# Redesigning a minibinder for L-threonylcarbamoyladenylate synthase

The target was L-threonylcarbamoyladenylate synthase from Mycoplasmatota.

Target sequence: MINWEKLWLVETDTVCGIGCFFNDCNLDDLYAAKNRNKEKKIMILVGSIQQAESFKQWNKQASKWAKINWPGAHSIIVNNQGFRMPNSEKLCNFLLKNGPMYLTSANISGEPTLSLKQAKKVFKNISNFVKIEPENITNNPSSIYDLNKKIFYR

Starting binder: SDREELREEYERYMRDFLEEMRRSGASAADFERFVELFREAIDGNYTREEFQSLADSALWLLWPI

Folding the sequences together gives this model.
Amino acid sequence: MINWEKLWLVETDTVCGIGCFFNDCNLDDLYAAKNRNKEKKIMILVGSIQQAESFKQWNKQASKWAKINWPGAHSIIVNNQGFRMPNSEKLCNFLLKNGPMYLTSANISGEPTLSLKQAKKVFKNISNFVKIEPENITNNPSSIYDLNKKIFYR
Amino acid sequence: SDREELREEYERYMRDFLEEMRRSGASAADFERFVELFREAIDGNYTREEFQSLADSALWLLWPI
């Protein structure tokens, strides 16, 4: 049974996200809500570089990269975990106040990404929402750099 | 041969992954970049382990955020 109370629909500077707080989440609920294979990867969004620095996967090279690229539509993978600091002051402040979040595209697995309005109609049991300034939303997903393999995936 | 079978396995995986990318609304640029990455692996005679490592990491592409 899905614990919908911990799931959120979150506007981001790229695409609308669905997820939960890193420290207060059962990822099985998120996978079930998206009808998603558990092997799929989920980014962690942070409100600052310092918040990312608290993760065991993080290192000094990642911090150097982030100082150049963040806040922005630029994700980094460090030791098999993805991170991004979004280009939205509202969202970053929310993450700083409440903690980092696991976030992935707000869609059913294998289907197109949705706006927040569309996502509310699809994920009717989720009552937790974050809106940001519309001018910050690009509707284009972030670039992805793998620090360990030195490969740009997108 | 074992190499030809491995190459066919890689090409099948690439096709399935590209289809999922298309369904997920990937841009033309994302599509082309991923084709390039897998083509390089296939043409470079990656070991099964090297290919699997690339394929596992490429799963990050399926979830735009």
């Amino acid at each position: 049974m899905i614990n919908w109370e911990k799931l959120w629909l979150v506007e981001t500077d790229t695409v609308c996200g669905i997820g939960c707080f890193f420290n207060d989440c059962n990822l099985d609920d998120l996978y079930a809500a998206k009808n998603r294979n558990k092997e799929k990867k989920i980014m962690i969004l942070v409100g600052s570089i310092q918040q990312a620095e608290s993760f065991k996967q993080w290192n000094k090279q990642a911090s150097k990269w982030a100082k150049i690229n963040w806040p922005g539509a630029h994700s980094i993978i460090v030791n098999n975990q993805g991170f991004r600091m979004p280009n939205s002051e509202k969202l970053c402040n929310f993450l700083l106040k409440n903690g980092p979040m696991y976030l992935t595209s707000a869609n059913i697995s294998g289907e197109p990404t949705l706006s927040l309005k569309q996502a509310k109609k699809v994920f009717k049991n989720i009552s937790n929402f974050v809106k940001i300034e519309p001018e910050n939303i690009t509707n284009n997903p972030s670039s992805i750099y793998d620090l360990n393999k030195k490969i740009f995936y997108r | 041969s074992d190499r030809e079978e491995l190459r066919e396995e890689y090409e099948r995986y690439m096709r399935d992954f590209l289809e999922e990318m298309r369904r997920s609304g990937a841009s033309a640029a994302d599509f082309e970049r991923f084709v390039e990455l897998f083509r390089e692996a296939i043409d470079g005679n990656y070991t099964r382990e090297e290919f699997q490592s690339l394929a596992d990491s490429a799963l990050w592409l399926l979830w735009p955020i």

All structures and effects on binding were computed, not measured.

## Helices facing the target's Lys40 and Lys149

The starting binder was the first template. Consider Glu20→Asp with Ser24→Arg in helix 1, where Glu20 formed a salt bridge with the target's Lys40 and Ser24 grazed its residues 110–113. Predicted binding barely changed, and the template stayed. The shorter Asp20 held no steady contact, and Arg24 lay near the target's like-charged Arg36 and Lys40, so these contacts did not explain the tolerance.

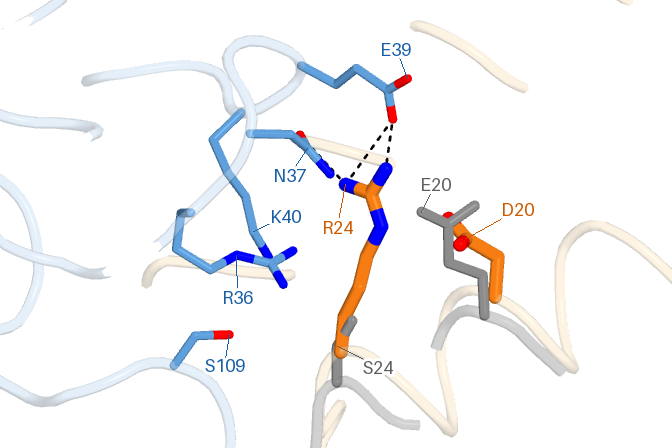
Glu20→Asp and Ser24→Arg near the target's Arg36 and Lys40, with old side chains gray, new ones orange and target residues blue. Only one of the repeated predictions is pictured each time, with dashes for its possible hydrogen bonds; only those that persist from model to model count as bonds in the text.

Ser53→Glu and Leu59→Arg altered helix 3, where Ser53 hydrogen-bonded to the target's Lys149 and Leu59 brushed Glu39 and Lys41. With both swapped in, the binder ended up stronger in the model and became the template. Glu53 had no steady partner and Arg59 sat near the target's positive Lys40, leaving the gain largely unexplained, though binder Trp60 now touched the target's Tyr153.

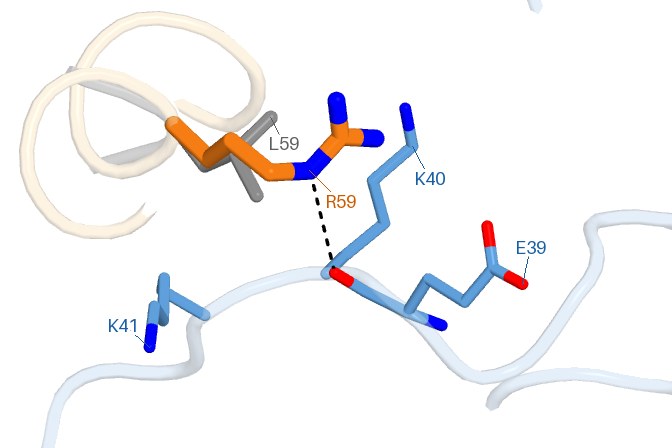
Leu59→Arg beside the target's Glu39, Lys40 and Lys41.

Glu20→Tyr, Arg23→Gln and Arg33→Gln replaced residues bonded, respectively, to the target's Lys40 and the backbones of Gly110 and Phe152. Predicted binding trailed the template's by a wide margin, and the variant was dropped. It could not be placed reliably on the target; removing three charged side chains together may have cost too much.

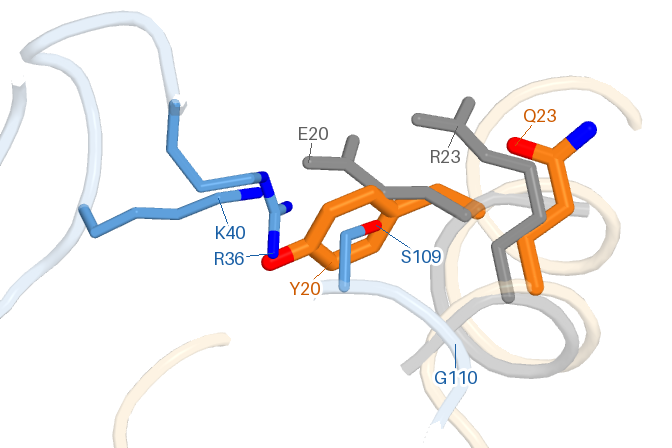
Glu20→Tyr and Arg23→Gln, overlaid on the earlier pose near the target's Lys40 and Gly110.

## Around the target's Met43 pocket

Ala58→Ile, Trp60→Asn and Leu62→Tyr came together. Ala58 had no steady contact, Leu62 skimmed the target's Lys40, and Trp60 filled a pocket including Ile42, Met43, Ile77 and Gly82. Incorporating them reduced predicted affinity, so the template remained. Asn60 moved out to the target's Glu39 and Lys40, while Tyr62 took over the pocket, bonding to the Asn80 and Gly82 backbones. The pocket apparently favored a ring, even one supplied from another position.

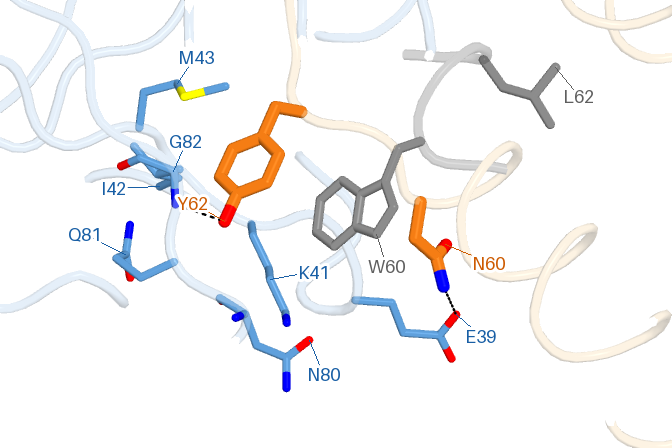
Trp60→Asn and Leu62→Tyr around the target's Met43, Asn80 and Gly82.

Glu20→Ile removed the acid paired with the target's Lys40, and Glu53→Ser restored the original residue where no steady contact existed. When both were made, the binder was predicted to bind worse, and neither was kept. Ile20 found no partner and Ser53 only grazed the target's Lys149. Losing negative charge opposite these lysines was a plausible cause.

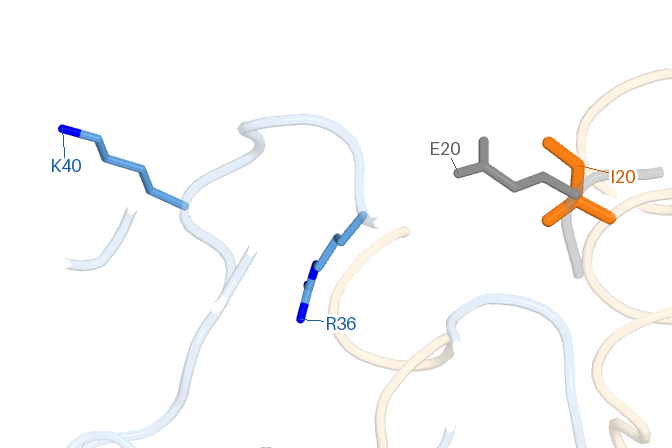
Glu20→Ile near the target's Arg36 and Lys40.

Consider Trp60→Tyr in the pocket, together with Trp63→Gly in the binder's tail, where Trp63 rested against the target's Arg36 and Lys40. The pair improved predicted binding and gave a new template. Tyr60 kept most of the packing and added hydrogen bonds to the target's Gln81 and the Asn80 and Gly82 backbones. Gly63's backbone bonded to the target's Thr104 and Ser105. A hydroxyl probably suited the pocket's polar edge, and flexible glycine may have let the tail settle against the strand.

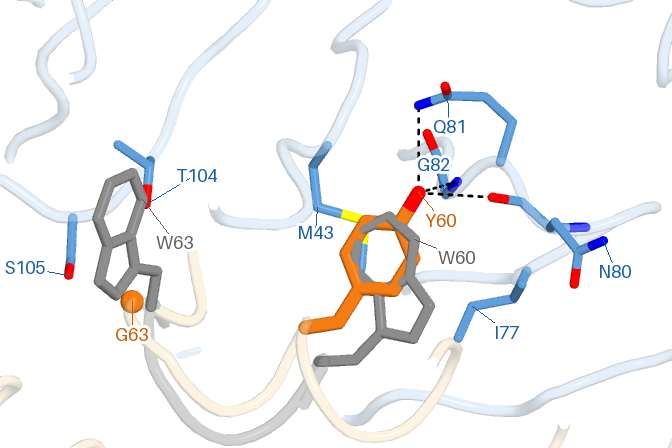
Trp60→Tyr and Trp63→Gly with the target's Asn80, Gln81, Gly82, Thr104 and Ser105.

## Helix 1, helix 2 and the tail

Ser24→Gln and Gly25→Leu changed the end of helix 1, where Ser24's backbone bonded to the target's Asn107 and Gly25 lightly touched Asn107, Gly110 and Glu111. With these swapped in, the modelled binder ended up far weaker and was discarded. Gln24 made only glancing contact, Leu25 nothing steady, and binder Arg23 lost its backbone bonds to the target's Ser109 and Gly110. The combined bulk may have displaced this turn.

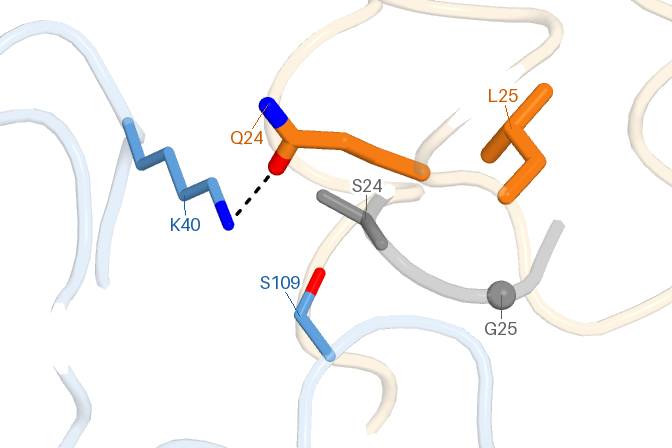
Ser24→Gln and Gly25→Leu near the target's Lys40 and Ser109.

Glu20→Gly and Leu62→Met followed. Glu20 now just brushed the target's Lys38, while Leu62 packed against Lys40 and bonded to it through the backbone. Predicted binding trailed that of the template, which was retained. Met62 preserved both contacts, Gly20 had no steady ones, and binder Tyr60 lost its bond to the target's Asn80. Glycine may have loosened helix 1 as well as removing a charge.

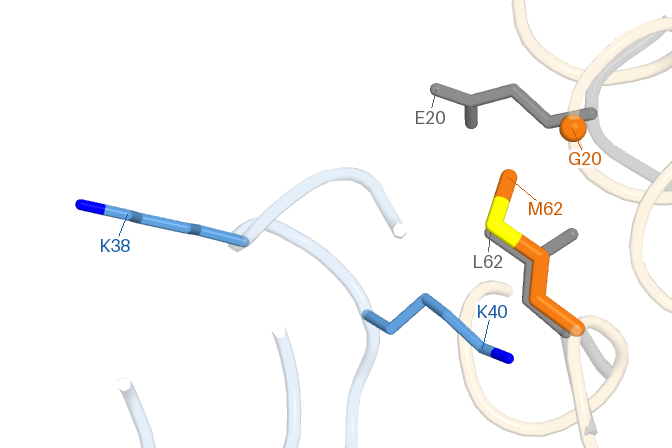
Glu20→Gly and Leu62→Met near the target's Lys38 and Lys40.

Asp30→Ser replaced the salt-bridge partner of the target's Arg154, and Ala58→Val enlarged a residue lying against Tyr153. Incorporating both sharply reduced predicted affinity, and they were rejected. No dependable pose emerged. Serine could not supply the charge, and branched valine may have crowded the ring, but their effects were inseparable.

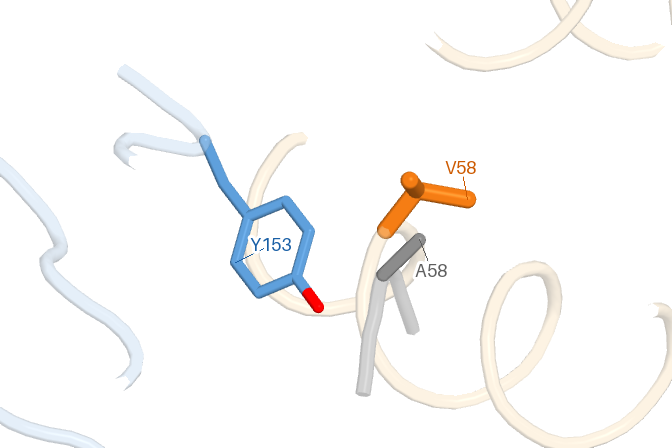
Ala58→Val beside the target's Tyr153.

Arg59→Met and Ile65→Leu were paired. Arg59 lay against the target's Lys41; Ile65 packed among Thr12, Met43, Leu103 and Thr104, with backbone bonds to Thr14, Arg84 and Ser142. Once both were made, the binder was expected to bind worse, so the template stood. Met59 shifted to the target's Lys40, and Leu65 gained Leu45 but lost Met43 and Ser142. Binder Arg23 and Ser24 also lost backbone bonds. Side-chain shape at the tip may have mattered beyond hydrophobicity.

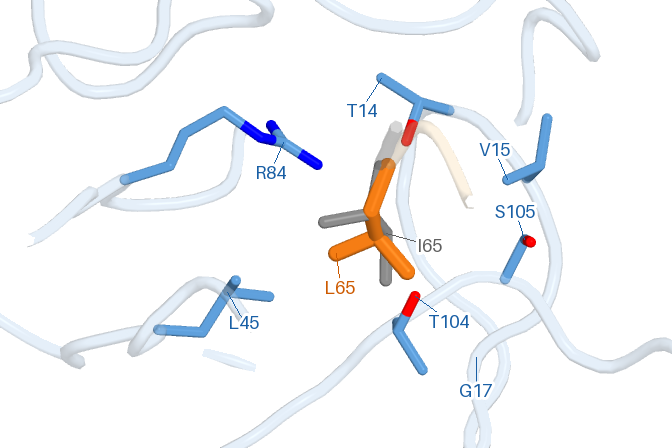
Ile65→Leu among the target's Thr14, Leu45, Arg84 and Thr104.

## Helix 3 beside the target's Asn80 and Asp146

Consider Glu50→Ser, Asp56→Ser and Ser57→Asn. Glu50 had no steady contact, Asp56 grazed the target's Lys41, and Ser57 bonded to Asp146 and Lys149 while touching Tyr153. Together the swaps improved predicted binding and were carried forward. Ser50's backbone bonded to the target's Lys149, Ser56 to Lys41, and Asn57 to Lys41, Asn80 and Asp146. Binder Glu53 also formed a salt bridge with that Lys149. An amide, both donor and acceptor, plausibly suited this mixed polar patch.

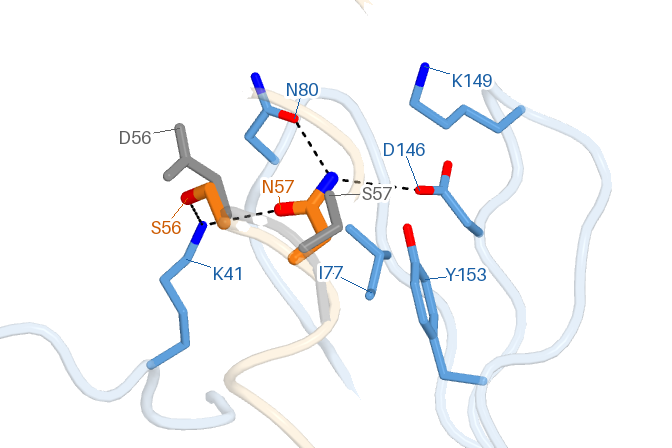
Asp56→Ser and Ser57→Asn with the target's Lys41, Asn80 and Asp146.

Asn57→His altered that network, and Tyr60→Phe changed the pocket residue bonded to the target's Gln81 and Gly82. With both swapped in, the binder ended up much weaker in the prediction and was set aside. Its placement was uncertain. Phenylalanine lacked the hydroxyl, and histidine's ring may have fitted poorly where the amide had sat.

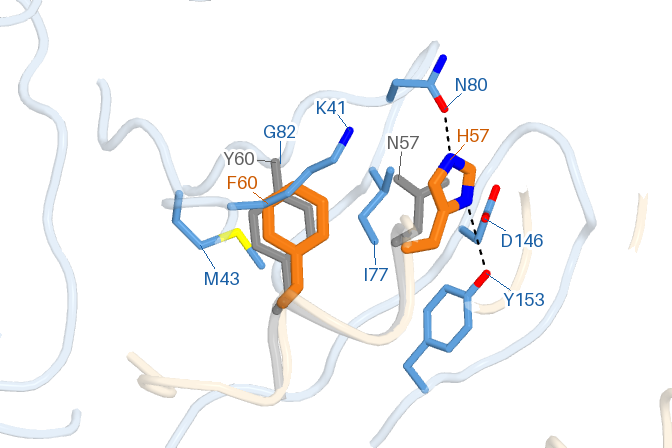
Asn57→His and Tyr60→Phe near the target's Asn80, Gly82 and Asp146.

## Along the target's terminal strand and Gly110 loop

Leu37→Val shortened a side chain packed against the target's Ile151 and Tyr153, while Tyr46→Met replaced one barely reaching Lys149. Predicted binding surpassed the template's, and this variant replaced it. Val37 kept only the target's Ile151, Met46 had no steady contact, and binder Ser50 gained another bond to the target's Lys149. Smaller side chains may have eased the fit, though the contacts offered little explanation.

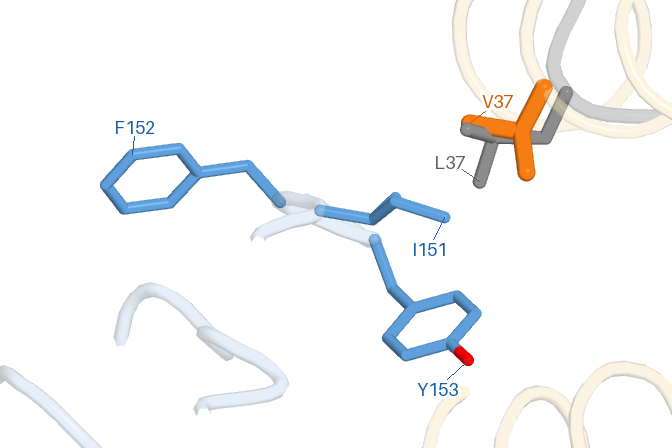
Leu37→Val beside the target's Ile151 and Tyr153.

Phe34→Val changed a helix 2 residue with no steady target contact. Incorporating it boosted predicted affinity, and it joined the template. Val34 made no steady contact either, but binder Val37 now reached the target's Tyr153. The effect was probably indirect, through repacking within the binder.

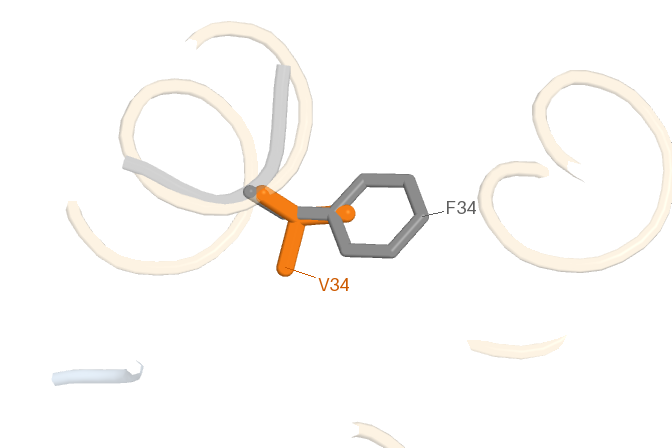
Phe34→Val, with no target residue close enough to draw.

Asp30→Leu removed the acid facing the target's Arg154, and Ile65→Val trimmed the tip lodged beside Thr12, Met43 and Leu103. When both were made, the binder was predicted to bind far worse, and neither was adopted. Leu30 touched the target's Tyr153 instead, while Val65 lost Thr12 and the Ser142 bonds. Two separate anchors had probably weakened at once.

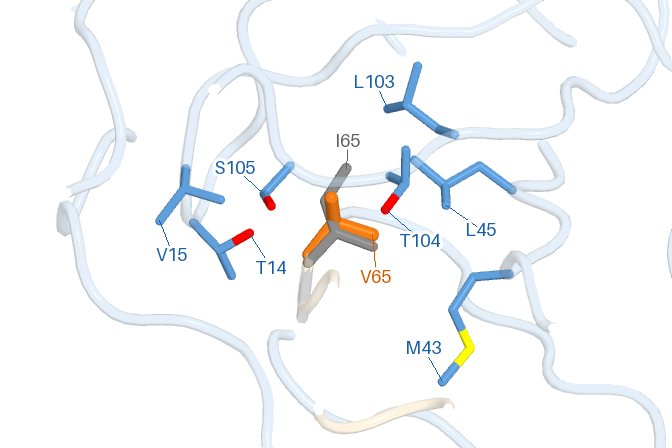
Ile65→Val among the target's Met43, Leu103 and Thr104.

Consider Arg33→Met with Glu53→Thr. Arg33 bonded to the target's Phe152 backbone and lay against Tyr153, while Glu53 paired with Lys149. The swaps worsened predicted binding and were not kept. Met33 retained only the packing, Thr53 traded the salt bridge for a hydrogen bond, and binder Val37 lost the target's Ile151. Both sites seemed to prefer their charged residues, although neither was tested alone.

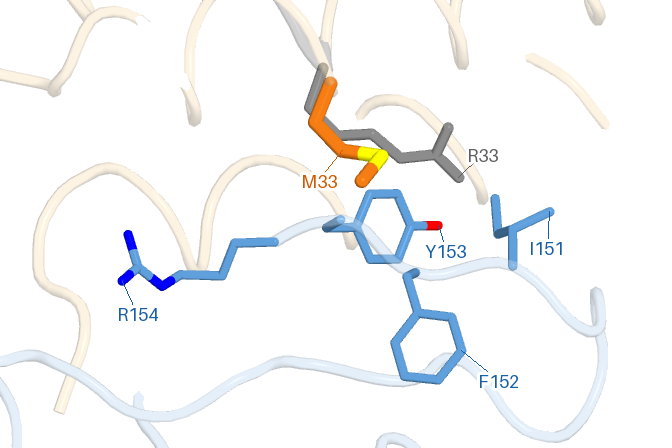
Arg33→Met beside the target's Phe152 and Tyr153.

Gly25→Gln replaced a loop residue that grazed the target's Gly110. With it swapped in, the modelled binder ended up binding much like the template, which stayed. Gln25 packed against the target's Pro112, while binder Val37 lost Tyr153, perhaps an even trade. Glycine was apparently not essential here.

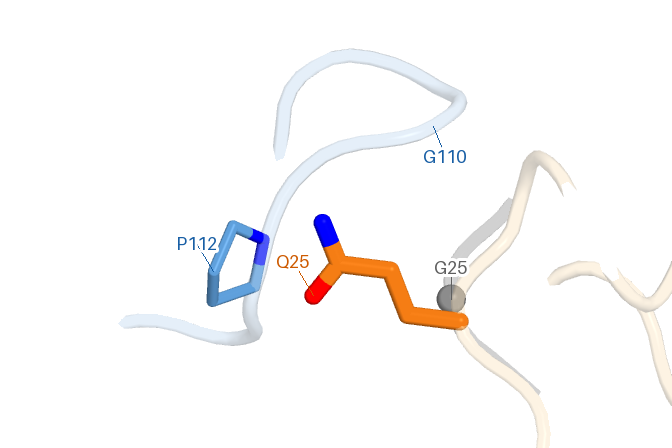
Gly25→Gln near the target's Gly110 and Pro112.

## What the target wants from a binder

The best design was the template completed by Phe34→Val, predicted to bind far better than the starting binder, with a confidently modelled interface.

Final binder: SDREELREEYERYMRDFLEEMRRSGASAADFERVVEVFREAIDGNMTRESFQELASNARYLLGPI

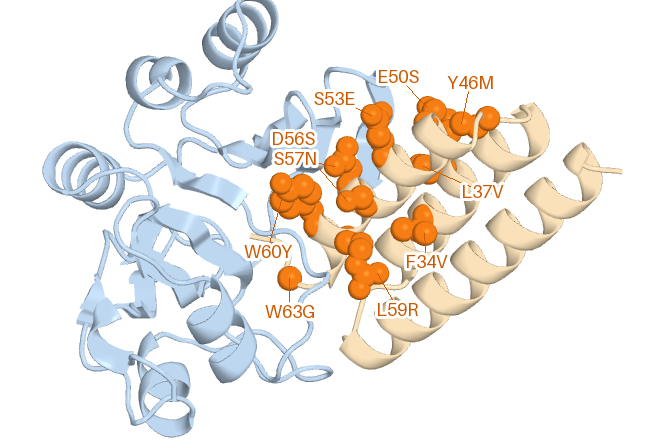
The final complex, with the target pale blue, the binder pale orange and side chains changed from the start as orange spheres.

Helix 3 and the tail carried most of the interface. The predictions favored a hydroxyl-bearing ring at binder position 60 for the target's Met43 pocket, an amide at 57 among Lys41, Asn80 and Asp146, glycine at 63 against Ser105, and isoleucine at 65 beside Leu103. Along the target's terminal strand, they favored acids at binder positions 30 and 53, facing Arg154 and Lys149, arginine at 33 for the Phe152 backbone, and compact valines at 34 and 37.

They argued against losing the acid at binder position 20, adding bulk at 58 or at 24 and 25 together, reshaping Ile65, and stripping the ring or hydroxyl from Tyr60. Because most swaps came in groups, these preferences remained inferences; only Phe34→Val earned a predicted gain on its own.